# Fitting a nanobody to a TlpA family reductase

An aromatic tryptophan sits just ahead of the paired cysteines in our target, a TlpA family protein disulfide reductase from a Chitinophagaceae bacterium. The binder is a 121-residue nanobody.

Target: MGNPVSLADFKGKYVLLDFWASWCVPCRAENPNIVKAFRTYKDKGFTVLGVALERPDDKQLWMDAIHKDQLTWTQVSDFKFWNNDVAKLYGIAAVPQNFLIDPNGKIIEKNIKGEELEKMLTELFVN

Starting nanobody: QVQLVESGGGLVQAGGSLRLSCAASGFTISGYRMYWYRQAPGKEREWVAAISIDGGSTRYADSVKGRFTISRDNAKNTVYLQMNSLKPEDTAVYYCNVLDSRRASPSGDYWGQGTQVTVSA

Folding the sequences together gives this model.
């Protein structure tokens, strides 16, 4: 996609902005947790935006990883690897990293993984 | 320290075959995406083949598809590039590459010294 996908496109939803890569082992290990969260809460005002730090030559392997890991939410990459424009805007120097963004566009949590992700989302959507 | 050492290059006539090896040290190649690249004189380095971290999925540049095969032997910590039906256009220095997927940061991109492949008409 390389289009200017802005967070304004997700206004009114909680967004997990997920910086990852198909070649990144700890990113791949976290993906099942994000899939579970997405499937549980996607109809309750939650979504994910995946920003992948891929080489130009990794496009097919990136799409393979999306399919294998069942990452059915919006996925973007400009194929600039560590020079990815969105990653630079958010100061990303390593992956995985994420930001939880509230319906008004405010960053409310950073780097939530595993059980902490599920716990946080339960608290947000039960309360 | 991560080190990649390519070997198996040489001079071969068109239609011939070569097998390149990339011996890895300082890490275990299992679970890492491994790549072959090449660079012909006066040209940009170009991707040739990749083998995935998830059990041997392989991808190839269109120019080598059907002729080249990437493989790995995790017990020998070595990646191979089998090159068949070689053409003069395949003449290049061939490089092995790995991304350190455990420390996914800009400093985790490692390259070998390269091995020369020359294909005569």
């Amino acid at each position: 996609m390389g289009n200017p996908v802005s967070l304004a496109d997700f206004k009114g939803k909680y967004v997990l902005l997920d910086f990852w890569a198909s070649w990144c082992v700890p990113c791949r290990a976290e993906n099942p947790n994000i899939v579970k969260a997405f499937r549980t809460y996607k109809d309750k005002g939650f979504t994910v935006l995946g920003v992948a730090l891929e080489r130009p030559d990794d496009k097919q392997l990136w799409m393979d990883a999306i399919h294998k890991d069942q990452l059915t939410w919006t996925q973007v990459s400009d194929f600039k690897f560590w020079n990815n424009d969105v990653a630079k805007l958010y100061g990303i120097a390593a992956v995985p990293q994420n930001f939880l963004i509230d319906p008004n566009g405010k960053i409310i949590e950073k780097n939530i993984k595993g059980e902490e992700l599920e716990k946080m989302l339960t608290e947000l959507f039960v309360n | 320290q991560v080190q990649l050492v390519e070997s198996g290059g040489g001079l071969v006539q068109a239609g011939g075959s070569l097998r390149l090896s990339c011996a890895a040290s300082g890490f275990t190649i299992s679970g890492y995406r491994m790549y072959w690249y090449r660079q012909a004189p006066g040209k940009e380095r170009e991707w040739v083949a990749a083998i995935s971290i998830d059990g041997g999925s392989t991808r190839y540049a269109d120019s080598v598809k059907g002729r080249f095969t990437i493989s790995r032997d995790n017990a020998k910590n070595t990646v191979y590039l089998q090159m068949n039906s070689l053409k003069p256009e395949d003449t290049a220095v061939y490089y092995c590459n790995v991304l350190d997927s455990r420390r996914a940061s800009p400093s985790g991109d490692y390259w070998g010294q390269g091995t020369q492949v020359t294909v005569s008409a």

All structures and binding outcomes here are computed, and none has been measured. Numbering runs sequentially along each chain, without an antibody scheme. Each trial modifies the parent, meaning the best design so far.

## Trial 1: D109V

Problem: Would the nanobody bind better or worse after D109V in CDR3?

Solution: Better, by prediction. The starting design has no dependable pose, whereas the variant docks with its V109 against the target's F81. A hydrophobic side chain plausibly suits that aromatic ring better than a charged aspartate. This variant becomes the parent.

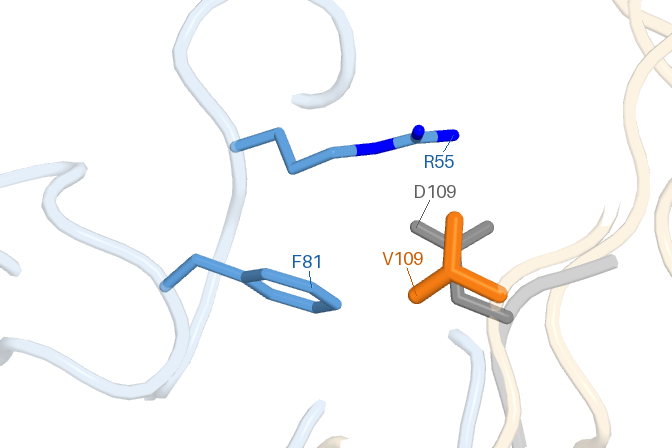
D109V near the target's R55 and F81, with the old side chain gray, the new one orange and target residues blue. Only one of the repeated predictions is pictured each time, with dashes for its possible hydrogen bonds; a bond that most other predictions lack is treated as absent in the text.

## Trial 2: A104V and S105T

Problem: Is A104V with S105T, both in CDR3, an upgrade over the parent for binding?

Solution: No, it's a large predicted downgrade. The parent's A104 nestles against the target's W23 and V95, with a backbone-to-backbone hydrogen bond to V95, while its S105 grazes the target's W82 and A93. The variant has no reliable pose. Branching may crowd this close approach, though neither substitution can be singled out.

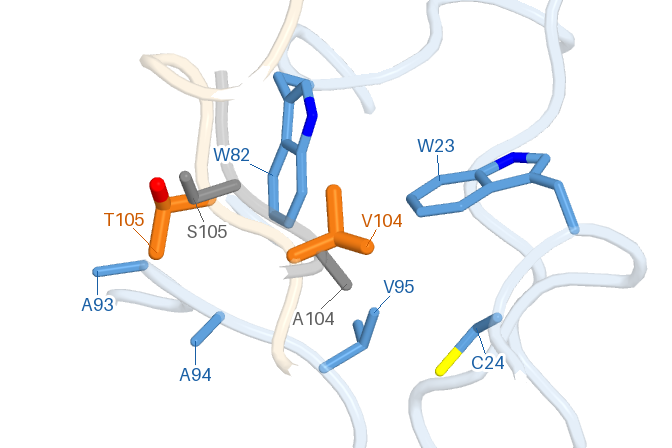
A104V and S105T beside the target's W23, C24, W82 and A93 to V95.

## Trial 3: L99F and S105R

Problem: Hypothetically, would L99F with S105R in CDR3 make binding worse or better?

Solution: Much worse, in the model. The parent's L99 rests against the target's W23, R55 and F81, and its S105 only brushes the surface. With both enlarged, docking becomes uncertain. Either the rigid ring or the long, charged arginine could be responsible.

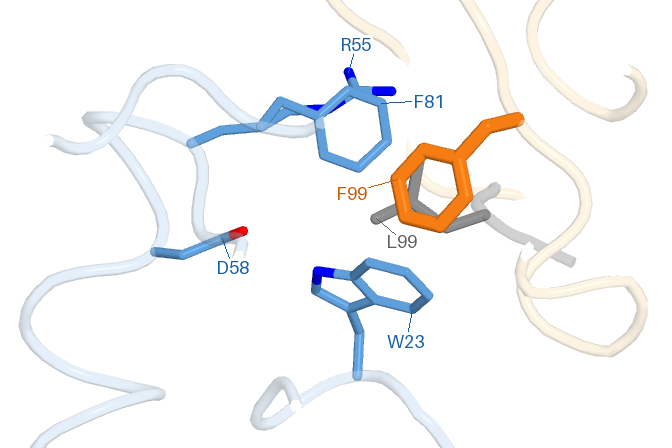
L99F among the target's W23, R55, D58 and F81.

## Trial 4: G108Y

Problem: Is binding gained or reduced with G108Y in CDR3?

Solution: Sharply reduced, as predicted, with no settled pose. G108 has no lasting target contact, so contacts don't explain this. Glycine may allow a bend in the loop that tyrosine resists.

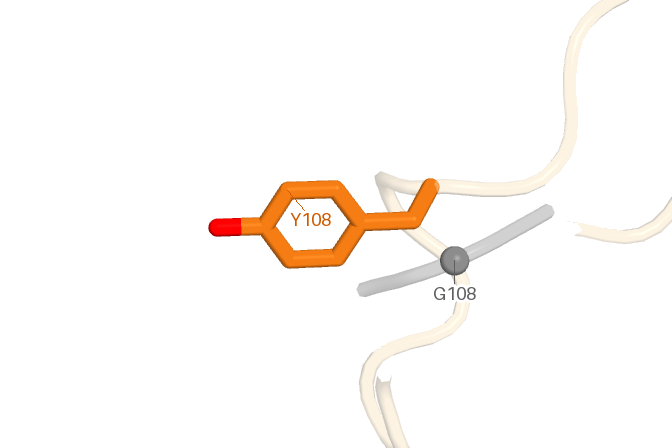
G108Y, with no target residue close enough to draw.

## Trial 5: L99W

Problem: Would the nanobody bind better or worse after L99W?

Solution: Far worse, the prediction says. Leucine's fit against the target's W23, R55 and F81 gives way to uncertain docking. Tryptophan is also hydrophobic, but its broad double ring is probably the wrong shape for this space.

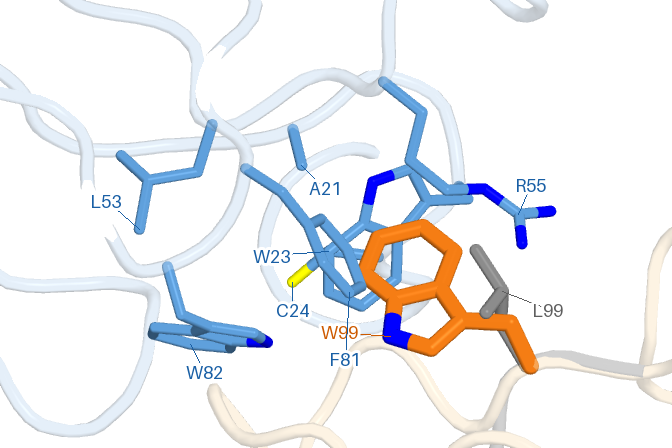
L99W laid onto the parent's pose, with target residues including W23, R55, F81 and W82.

## Trial 6: A104E

Problem: Is A104E an upgrade over the parent for binding?

Solution: No, it's a steep computed downgrade, and the pose is lost. Alanine lies against the target's W23 and V95, close enough for the backbones to hydrogen bond. Glutamate likely brings too much bulk and charge to this nonpolar spot.

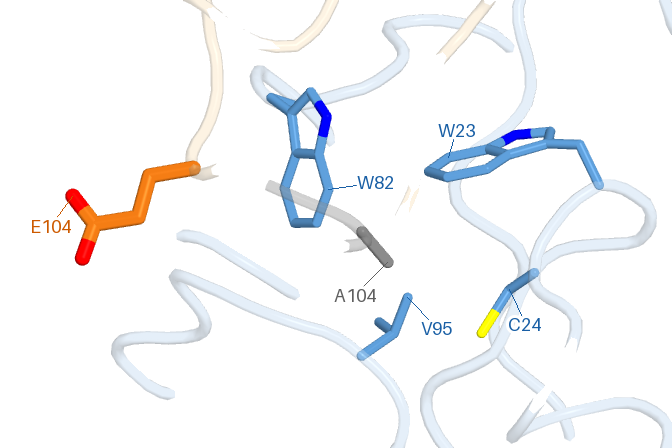
A104E laid onto the parent's pose, beside the target's W23, C24, W82 and V95.

## Trial 7: V109I

Problem: Hypothetically, would V109I make binding worse or better?

Solution: Much worse, by prediction. Valine touches the target's F81, but isoleucine, just one carbon larger, yields no dependable pose. The contacts don't explain so large a drop, though it suggests that fit matters here as well as hydrophobicity.

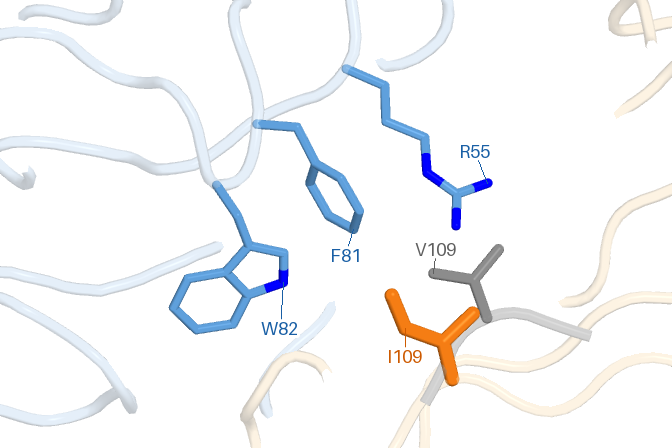
V109I near the target's R55, F81 and W82.

## Trial 8: L99E

Problem: Is binding gained or reduced with L99E?

Solution: Greatly reduced, in the model. Glutamate might seem a partner for the target's R55, but leucine also contacts the target's W23 and F81, and the variant finds no reliable pose. Burying a charge beside those rings is probably costly.

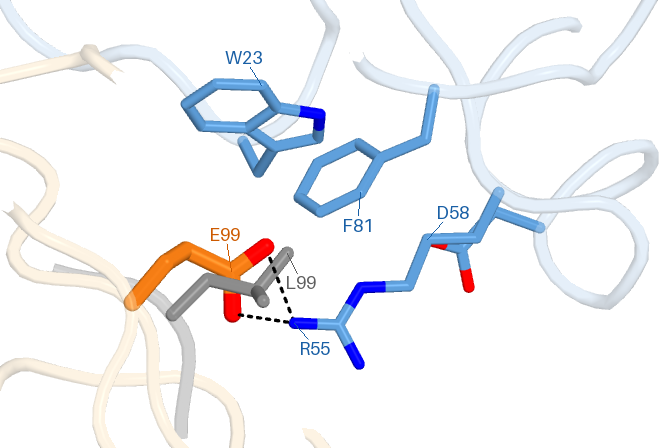
L99E among the target's W23, R55, D58 and F81.

## Trial 9: L99M

Problem: Would the nanobody bind better or worse after L99M?

Solution: Worse, as computed, though less severely than with tryptophan or glutamate. Methionine keeps roughly leucine's size and hydrophobicity, yet docking is still uncertain. Leucine's branched shape seems to suit the target's W23, R55 and F81 better than a flexible, straight chain.

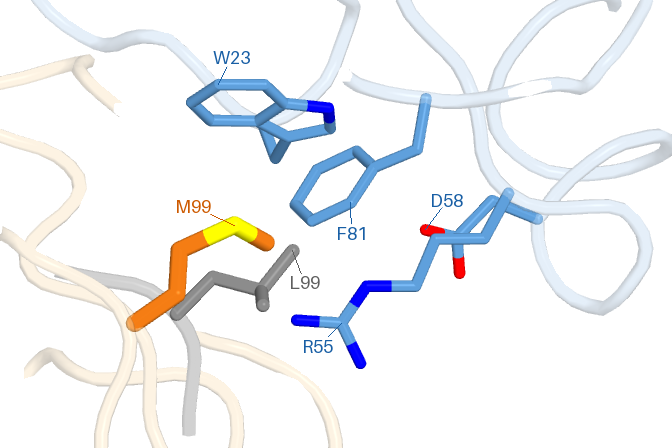
L99M among the target's W23, R55, D58 and F81.

## Trial 10: R102Y and S107D

Problem: Is R102Y with S107D, both in CDR3, an upgrade over the parent for binding?

Solution: Yes, it's a predicted upgrade. Neither original residue holds a steady target contact. Now the binder's Y102 leans on the target's V25, and its S101 gains a hydrogen bond to the backbone of the target's W23. D107 still makes no lasting contact. A ring covering valine is an appealing explanation, but the substitutions aren't tested separately. Both carry forward in the new parent.

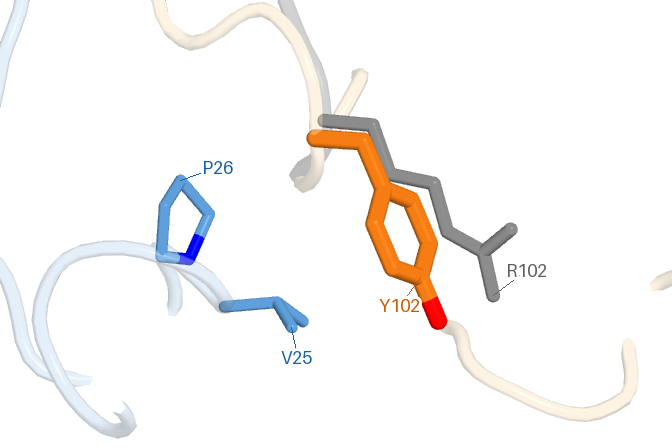
R102Y beside the target's V25 and P26.

## Trial 11: M34S

Problem: Hypothetically, would M34S in CDR1 make binding worse or better?

Solution: Much better, in the model, although neither methionine nor serine steadily touches the target. The binder's S105 now rests on the target's A94. Meanwhile, the binder's R33 gives up hydrogen bonding to the target's S22 and packing against its W23. Position 34 usually points into a nanobody's core, so shrinking it may let the loops resettle. This variant becomes the parent.

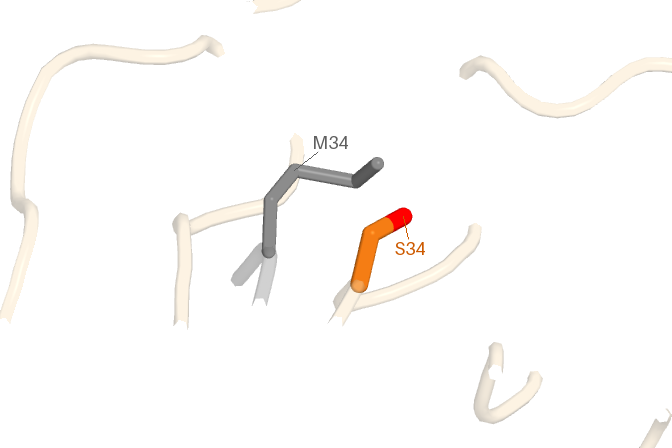
M34S, with no target residue close enough to draw.

## Trial 12: S52G

Problem: Is binding gained or reduced with S52G in CDR2?

Solution: Neither; predicted binding is about the same. Position 52 makes no persistent target contact with either residue, so the serine side chain appears to contribute little. The parent keeps its serine.

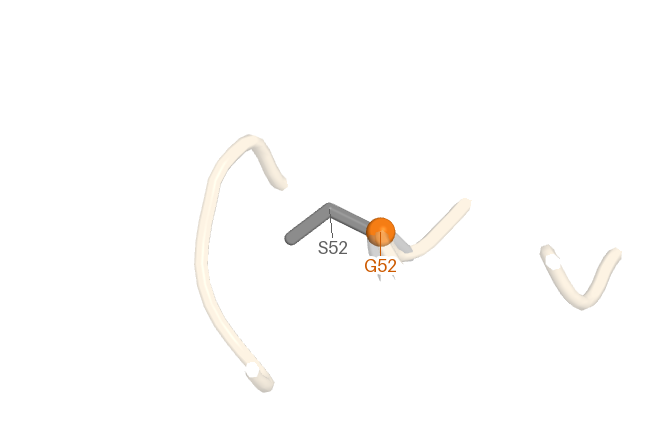
S52G, with no target residue close enough to draw.

## Trial 13: L99T and Y102D

Problem: Would the nanobody bind better or worse after L99T with Y102D?

Solution: Far worse, by prediction, with no settled pose. In this parent, L99 contacts the target's W23 and F81, and Y102 covers the target's V25. Smaller, more polar replacements probably weaken these hydrophobic contacts, but their shares of the loss are unknown.

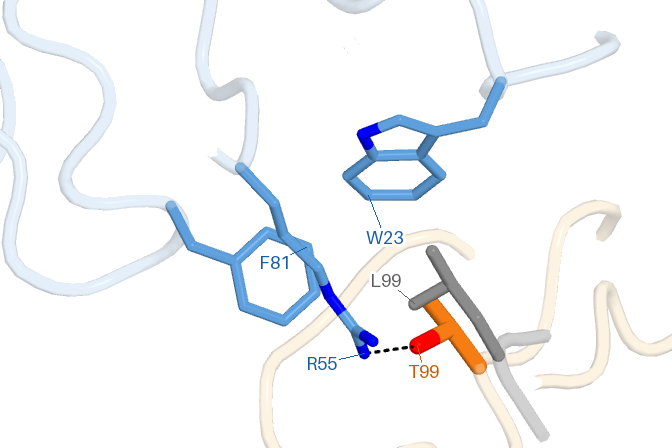
L99T among the target's W23, R55 and F81.

## Trial 14: S101D

Problem: Is S101D in CDR3 an upgrade over the parent for binding?

Solution: No, it's a major predicted downgrade, leaving docking uncertain. The binder's S101 hydrogen bonds to the backbone of the target's W23, and its own backbone pairs with that of the target's V25. Aspartate is larger and cannot donate a side-chain hydrogen bond as serine can, which may spoil this arrangement.

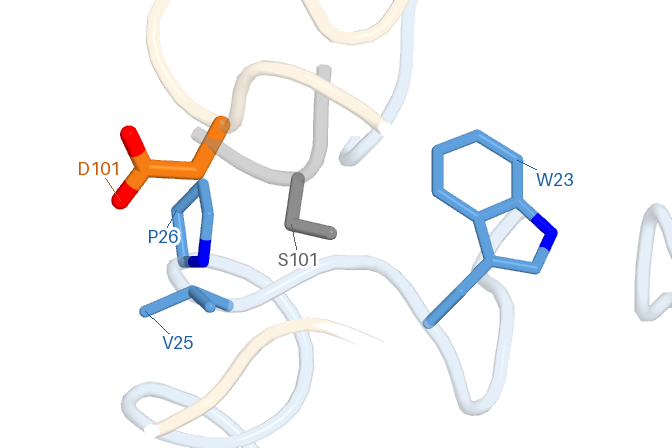
S101D beside the target's W23, V25 and P26.

## Trial 15: Y35F and Y102H

Problem: Hypothetically, would Y35F in CDR1 with Y102H in CDR3 make binding worse or better?

Solution: Much worse, as computed, with no dependable pose. The parent's Y35 lies against the target's R55 and D58 and hydrogen bonds to D58, while its Y102 meets the target's V25. Phenylalanine lacks the hydroxyl, and histidine offers a smaller, more polar ring. Either could account for the drop.

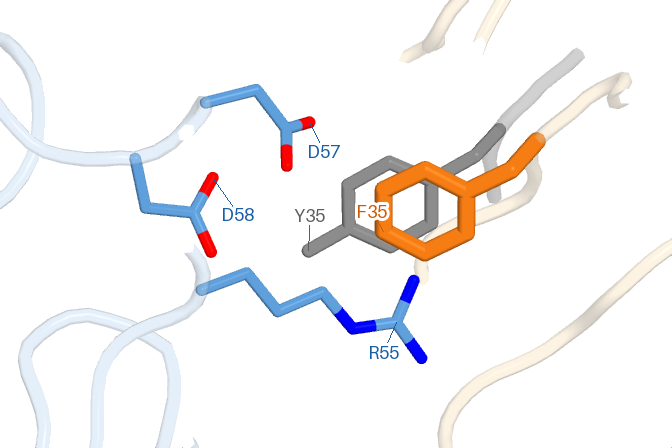
Y35F near the target's R55, D57 and D58.

## What this target wants

The best design comes from trial 11 and carries M34S, R102Y, S107D and D109V. It has a confidently modelled interface and is predicted to bind far better than the start.

Final nanobody: QVQLVESGGGLVQAGGSLRLSCAASGFTISGYRSYWYRQAPGKEREWVAAISIDGGSTRYADSVKGRFTISRDNAKNTVYLQMNSLKPEDTAVYYCNVLDSYRASPDGVYWGQGTQVTVSA

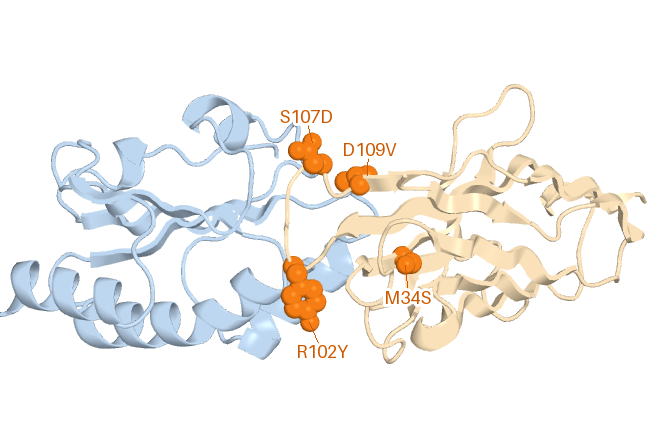
The final complex, with the target pale blue, the binder pale orange and side chains that differ from the start as orange spheres.

The predictions favor a closely fitted, largely hydrophobic CDR3. They prefer leucine at binder position 99, against the target's W23 and F81, and valine at 109, also against F81. Small residues suit the places where backbones pair: the binder's S101 by the target's W23 and V25, and its A104 by the target's W23, C24 and V95. The binder's Y102, S105 and P106 add packing on the target's V25, A94 and W82, respectively.

The target's charged patch takes polar partners in the model. Its D58 forms salt bridges with the binder's R33 and R59 and a hydrogen bond with the binder's Y35. Its R55 hydrogen bonds with the binder's Y37 and N97, and its D57 meets the binder's Y37, W47 and R59. No trial tests these binder residues singly.

Away from the contacts, the predictions favor serine over methionine at binder position 34 and glycine over tyrosine at 108. They argue against acidic side chains at 99, 101 and 104, extra bulk at 99, and even the conservative-looking L99M and V109I.